A loop methionine, flanked by two leucines, marks a patch on our target, Endonuclease V from Pseudomonadota.

Target sequence: MILAIDVAYSGTSAQVAGGIFDAWEATDLFKQYRISLDHIMDYESGQFYKRELPCIQALLAQITEHINMIIIDGYVHLGNEQKAGLGQYLYEALMLKVPVIGVAKNQFTGTPKDCEILRGQSLQPLYISAIGIELELAKQYVKSMYGKYRIPKLLKDVDRLSKMP

Starting minibinder, 76 residues: MKFTEEQLRRIANKVIYGRALVKNGFEKILSKILSKVDEEVAKEVKKLAFMSFEEFKEYLSKHNLSKYFKKYLEQQ

Predicted structure:
């Protein structure tokens, strides 16, 4: 099954949402997970993963389903130098290695054009990165996801879940 | 052996992420998560999550569990 993760921060608190689905074209989440965390500490610029990775690990501790692929809201690799991003650190921290796909909504400086996909009628791309799976295949998967807009419906659903009171 | 290999792999994930929760000061969150799983699994995960790294290594060796934590042990 595929797990999409999103984290929303409010002050020193975070909500971590996970949505599980069983097909790339699925219209609905198979299962939803959410956990609220308090006393989240800030980290230095360029080390944002040190804040978000523990949050994602807390969510992963709740999950009982077999996950064979993970999607995050962000980058696996950063820029034209391909520095390690959140997705690479997550991949390295997994007990059982599964592919990690990063779907970023905003361009990081120097992101290669090969990372871009267009969906719906939007002229603003999504920025795809991957580890444990070929980039072109990851791009095809995200492009095939259900929805007529730039952001796949299920990724919007997980984002909304992370932001609900 | 009380658990299937699949159950042991699921316990391993909970132990590794449970140890991360304890290290980061999220013990209440771990307790909340464990209240929703089988009591026997919850006890085992909690015990292993609060061990020092050396105690954890010794426990895994004694109970022949190190193979389920190989990647984790190598990364420490």
């Amino acid at each position: 099954m595929i797990l999409a993760i999103d984290v929303a921060y409010s002050g020193t608190s975070a909500q971590v949402a996970g949505g599980i689905f069983d097909a790339w074209e699925a219209t609905d989440l198979f299962k939803q997970y959410r956990i609220s965390l308090d006393h989240i500490m800030d980290y230095e610029s360029g080390q944002f993963y040190k804040r978000e990775l523990p949050c994602i690990q807390a969510l992963l501790a709740q999950i009982t389903e077999h996950i064979n692929m993970i999607i995050i809201d962000g980058y696996v690799h950063l820029g034209n130098e391909q520095k390690a991003g959140l997705g690479q650190y997550l991949y390295e921290a997994l007990m059982l290695k599964v592919p990690v796909i990063g779907v970023a909504k905003n361009q990081f400086t120097g992101t290669p054009k090969d990372c871009e996909i267009l969906r719906g009628q939007s002229l603003q791309p999504l920025y795809i990165s991957a580890i444990g799976i070929e980039l072109e295949l990851a791009k095809q998967y995200v492009k095939s996801m259900y929805g007529k807009y730039r952001i796949p419906k299920l990724l919007k659903d997980v984002d909304r879940l992370s932001k609900m009171p | 052996m009380k658990f299937t290999e699949e159950q042991l792999r699921r316990i391993a994930n909970k132990v590794i992420y449970g140890r991360a929760l304890v290290k980061n000061g999220f013990e209440k969150i771990l307790s909340k998560i464990l209240s929703k799983v089988d009591e026997e699994v919850a006890k085992e995960v909690k015990k292993l999550a609060f061990m020092s790294f050396e105690e954890f290594k010794e426990y895994l060796s004694k109970h022949n569990l190190s193979k389920y934590f190989k990647k984790y042990l190598e990364q420490q």

All structures and outcomes here are computed, and only experiments could confirm them. Each candidate makes one or two swaps in the template, the best binder so far, and is compared with it.

Q: What do N13K and Y17T do in the binder's first helix?

A: The candidate comes out behind in the prediction. It adds a positive charge and loses an aromatic ring, but neither it nor the starting design docks reliably, so contacts offer no explanation.

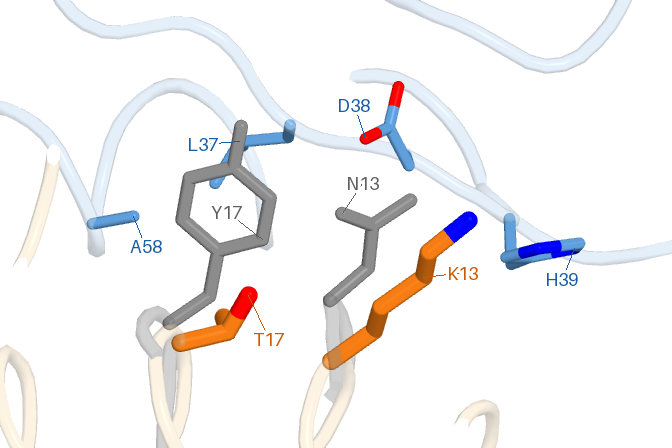
N13K and Y17T near target L37, D38, H39 and A58, with old side chains gray, new ones orange and target residues blue. In every panel, a dashed line is a polar contact in that particular model; the discussion ignores those that don't recur across predictions.

Q: What about L21M in the first helix with S35P in the second?

A: This pair underperforms in silico, again with no trustworthy placement. Proline may disturb the helix, though its effect cannot be separated from methionine's.

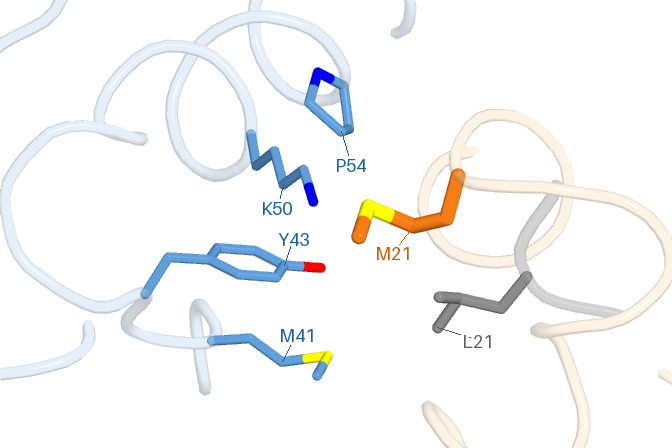
L21M beside target M41, Y43, K50 and P54.

Q: How does Y17S fare with K71L in the fifth helix?

A: The result is a poorer predicted binder. A ring and a charge are removed, but the docking is too uncertain to say which matters.

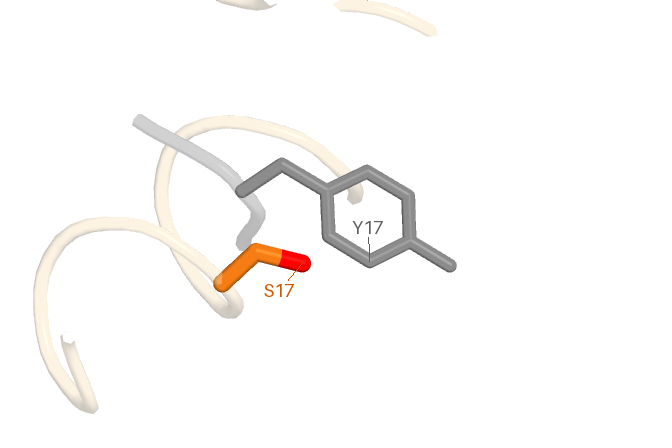
Y17S, with no target residue close enough to draw.

Q: And K71N alone?

A: It comes out behind in the prediction. Replacing lysine with a short, neutral amide leaves the binder's position unresolved, and the starting design remains the template.

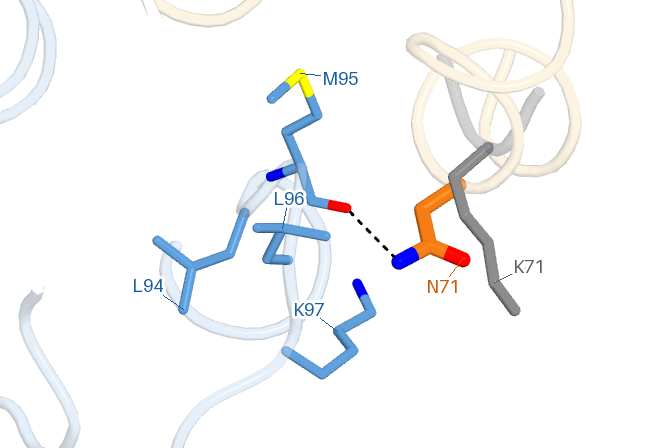
K71N near target L94, M95, L96 and K97.

Q: What happens with F26H, in the loop between the first two helices?

A: It outperforms the template in silico by a wide margin. The binder now has a credible placement, with H26 resting against target P54. Histidine keeps a flat ring to lay against proline while being smaller and more polar than phenylalanine, which may suit a partly exposed loop. This candidate becomes the template.

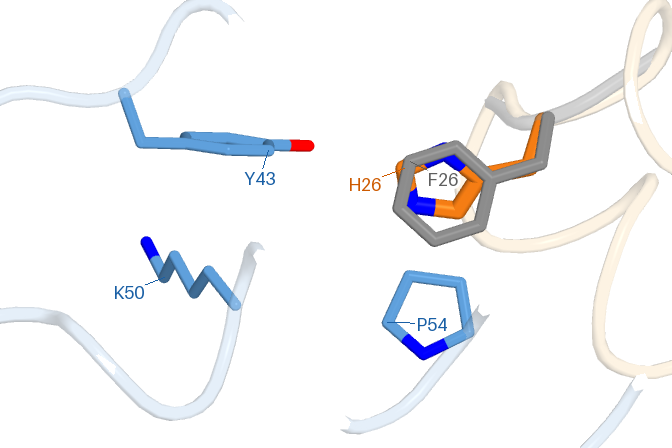
F26H with target Y43, K50 and P54.

Q: What follows from N13P together with K32W in the second helix?

A: The candidate falls far behind in the prediction and loses its defined placement. In the template, N13 hydrogen-bonds to the backbone of target L60 and I63, while K32 lies against target L37. Proline cannot donate those bonds and tryptophan is much bulkier than lysine, so either could be responsible.

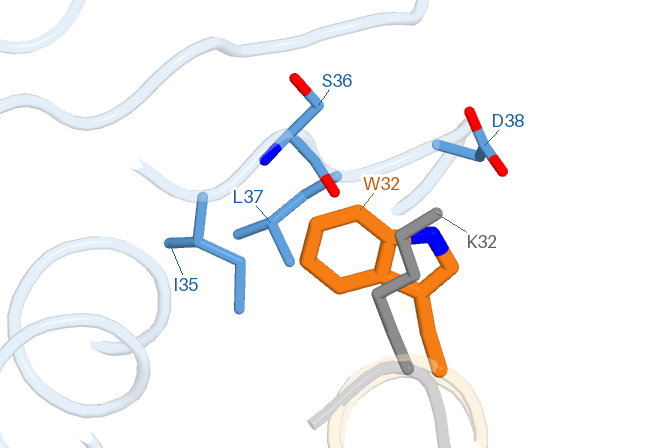
K32W alongside target I35, S36, L37 and D38.

Q: How do the first-helix neighbours A20T and L21I perform?

A: They give a much poorer predicted binder, with no dependable docking. Before the swaps, A20 grazes target Q57 and L21 sits against target P54. Both replacements branch close to the backbone, which may strain the helix or spoil its fit.

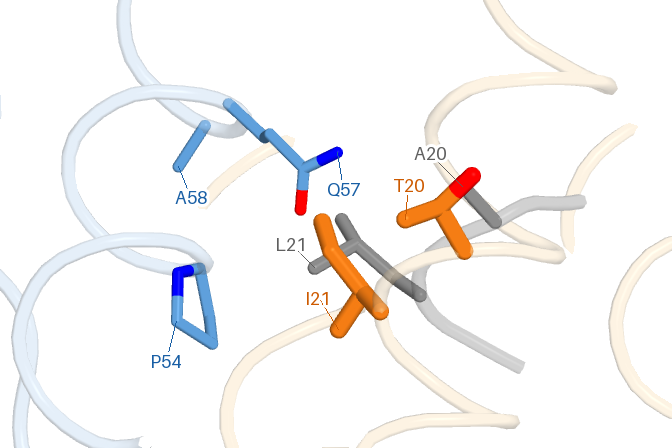
A20T and L21I near target P54, Q57 and A58.

Q: What does Y17W do on its own?

A: It underperforms heavily in silico. The template's Y17 lies along target Q57, L60 and A61, on a helix, whereas the candidate cannot be placed with confidence. This template may not accommodate the larger ring, but the contacts do not show why.

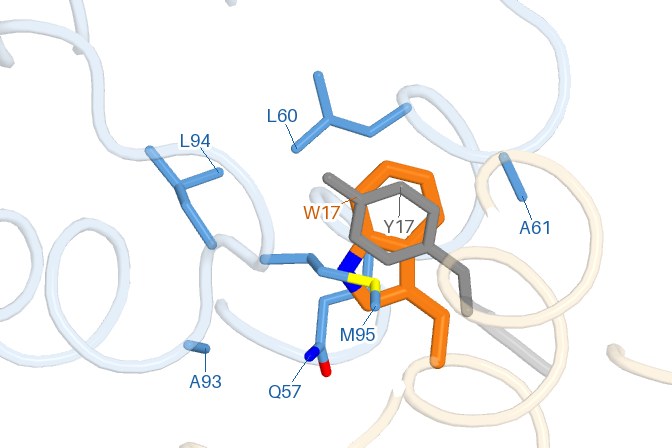
Y17W with target Q57, L60, A61, A93, L94 and M95.

Q: What about Y17V, paired with K36H in the second helix?

A: The prediction puts this candidate far behind, and its docking is uncertain. K36 only brushes target R34, I35 and S36, so the likelier cause is that valine cannot cover the surface tyrosine does, though neither swap is tested alone.

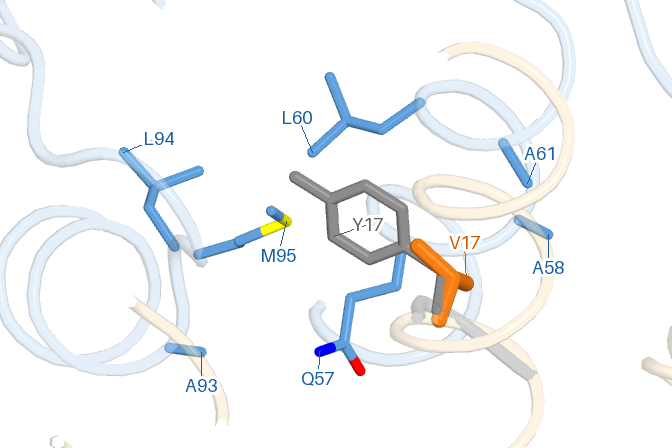
Y17V near target Q57, A58, L60, A61 and A93 to M95.

Q: How does K71F fare?

A: It makes a much poorer predicted binder. The template's K71 leans on target L96. Phenylalanine might seem a natural partner for leucine, yet the binder loses its reliable placement, perhaps because a rigid, bulky ring fits this spot badly.

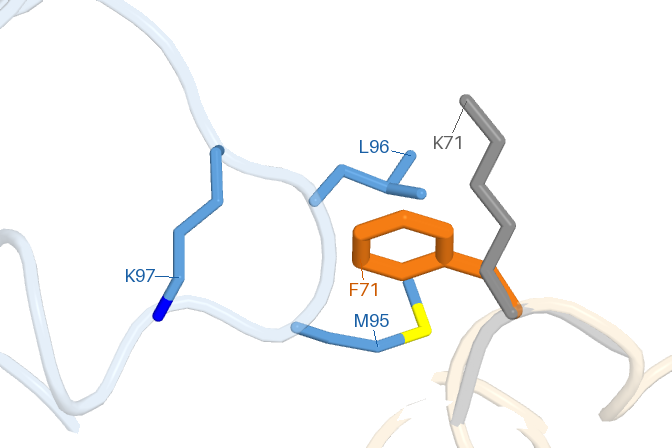
K71F beside target M95, L96 and K97.

Q: What comes of K32Q with E44F in the third helix?

A: The pair comes out ahead in the prediction and joins the template. Q32 keeps lysine's contact with target L37, reaches D38 and hydrogen-bonds to its backbone, a good use of an amide beside a strand. Position 44 has no lasting target contact before or after, so glutamine is the more plausible contributor, though unproven. Elsewhere, binder K14 trades a hydrogen bond to the backbone of target A61 for one to Q62, and binder I33 loses touch with target A58.

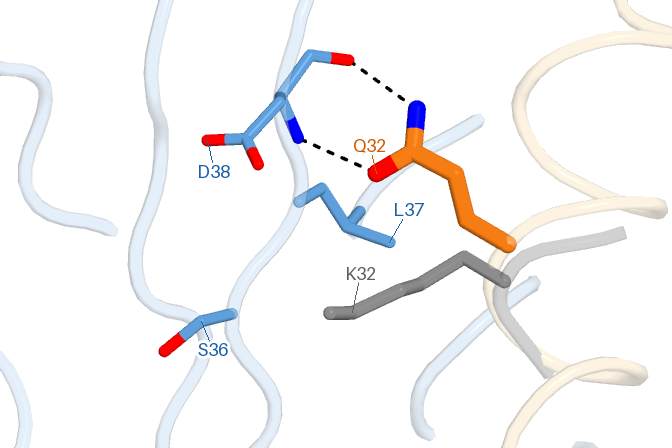
K32Q next to target S36, L37 and D38.

Q: What does Y17W do alongside Q75R in the fifth helix?

A: This candidate outperforms the template in silico and replaces it. W17 keeps tyrosine's contacts with target Q57, L60 and A61 and extends to the nonpolar A93 and L94. Where Q75 skims target M95, L96 and K97, R75 settles against M95, despite the nearby positive charge of K97. Binder N13 and K14 gain hydrogen bonds to the backbone of target A61, and I33 returns to target A58.

Since Y17W alone does badly in the earlier template, its effect seems to depend on the other swaps, and it cannot take sole credit.

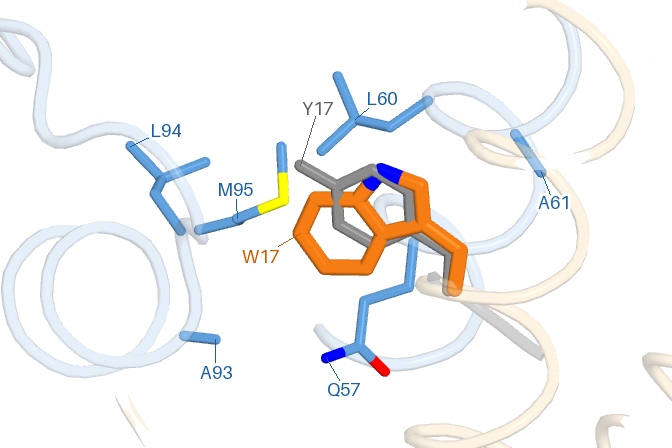
Y17W among target Q57, L60, A61, A93, L94 and M95.

Q: What about E5D, early in the first helix?

A: The prediction is essentially level, and the template stays. The swap keeps the negative charge, and neither side chain steadily engages the target.

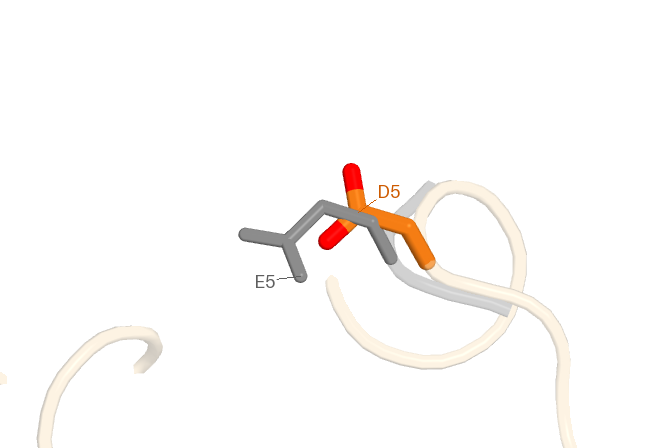
E5D, with no target residue near enough to show.

Q: How does F56L in the fourth helix combine with K71N?

A: The candidate roughly ties in silico and is not adopted. Position 56 makes no consistent target contact either way, while position 71 shifts from target M95 to L96, apparently an even exchange.

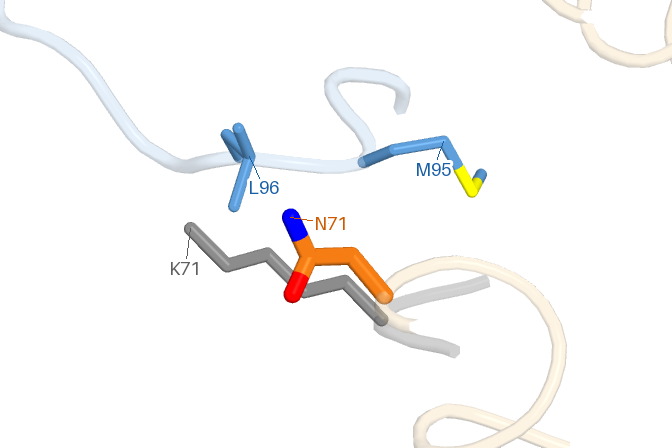
K71N beside target M95 and L96.

Q: What is the effect of W17Y with Q32N?

A: Together they underperform by a large margin in silico. Tyrosine retains target Q57, L60 and A61 but gives up A93 and L94. The shorter asparagine still meets target L37 but loses D38 and its backbone hydrogen bond. Binder N13 also loses its bond to target A61, although binder K28 picks up target H39. Reduced reach at either swapped position could explain the result.

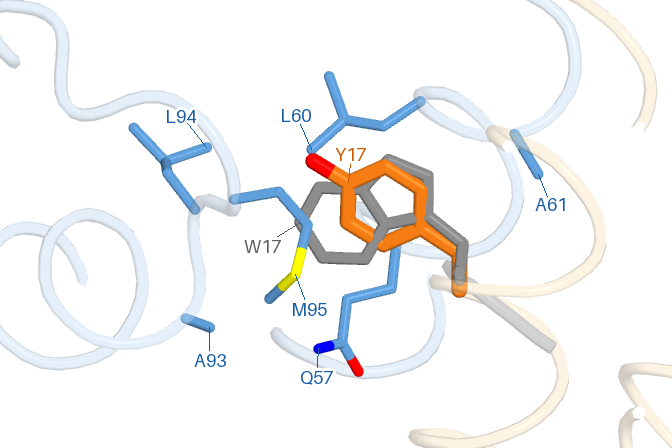
W17Y with target Q57, L60, A61, A93, L94 and M95.

Q: And Q32V with R75K?

A: This is a far poorer predicted binder, despite several new contacts. K75 stays against target M95 and near K97, adding hydrogen bonds to the backbone of target E92 and L94. Binder I33 gains target A61, and binder K36 gains target I35. Valine touches target I35 and L37, but its side chain cannot hydrogen-bond to D38, and binder K14 loses its bond to target Q62. Those losses may outweigh the gains, though the swaps are not separated.

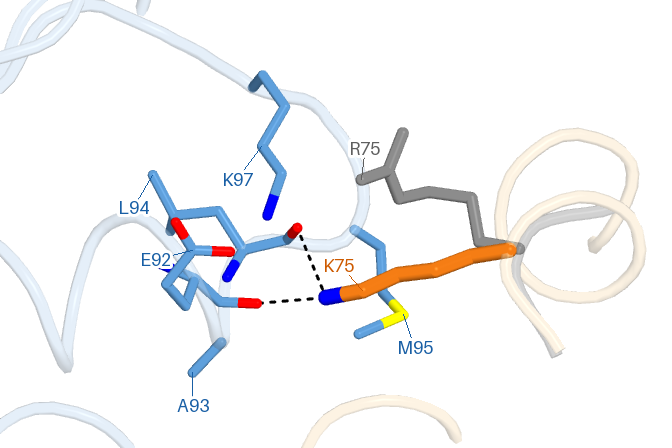
R75K near target E92, A93, L94, M95 and K97.

Q: What does the charge reversal K71D do?

A: It leaves the prediction about unchanged, so the template keeps lysine. K71 rests on target M95, whereas aspartate only just reaches M95 and L96, suggesting that neither this contact nor the positive charge is essential here.

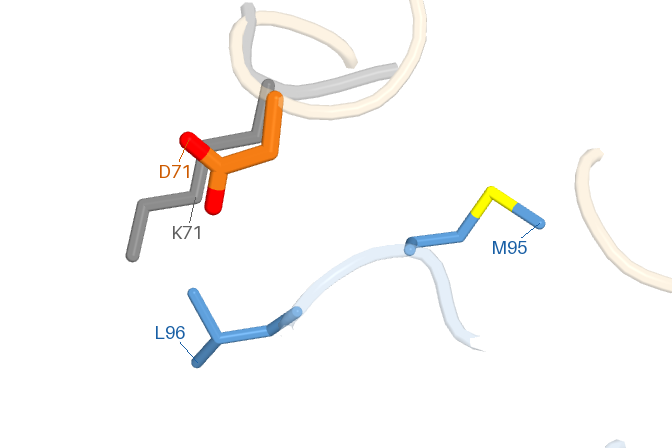
K71D beside target M95 and L96.

Q: Which design is best overall?

A: The template carrying Y17W, F26H, K32Q, E44F and Q75R, which comes out far ahead of the start in the prediction and has a confidently modelled interface.

Final sequence: MKFTEEQLRRIANKVIWGRALVKNGHEKILSQILSKVDEEVAKFVKKLAFMSFEEFKEYLSKHNLSKYFKKYLERQ

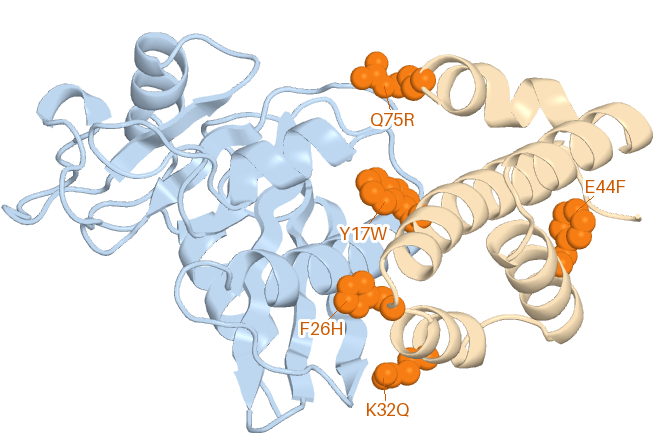
The final complex, with the target pale blue, the binder pale orange and side chains that differ from the start as orange spheres.

Q: What does this target want from a binder?

A: The predictions favor nonpolar coverage combined with hydrogen bonds to the target's backbone. Around target P54, they favor binder H26, the only swap to bring a gain by itself, accompanied by L21 and I29. Along target L60 to I63, they favor hydrogen-bond donors, binder N13 and K14. Binder position 17 suits an aromatic ring, with tryptophan reaching target A93 and L94 in the final design's setting. Position 32 suits glutamine, long enough to bond to the backbone of target D38. Target M95 is covered by the carbon-rich side chains of binder I16, K71, Y72 and R75, although position 71 also tolerates short polar residues.

The predictions disfavor phenylalanine at binder position 71. On the less certain evidence of paired swaps, they also discourage proline at 13, small residues at 17, branching near the backbone at 20 and 21, and tryptophan, asparagine or valine at 32.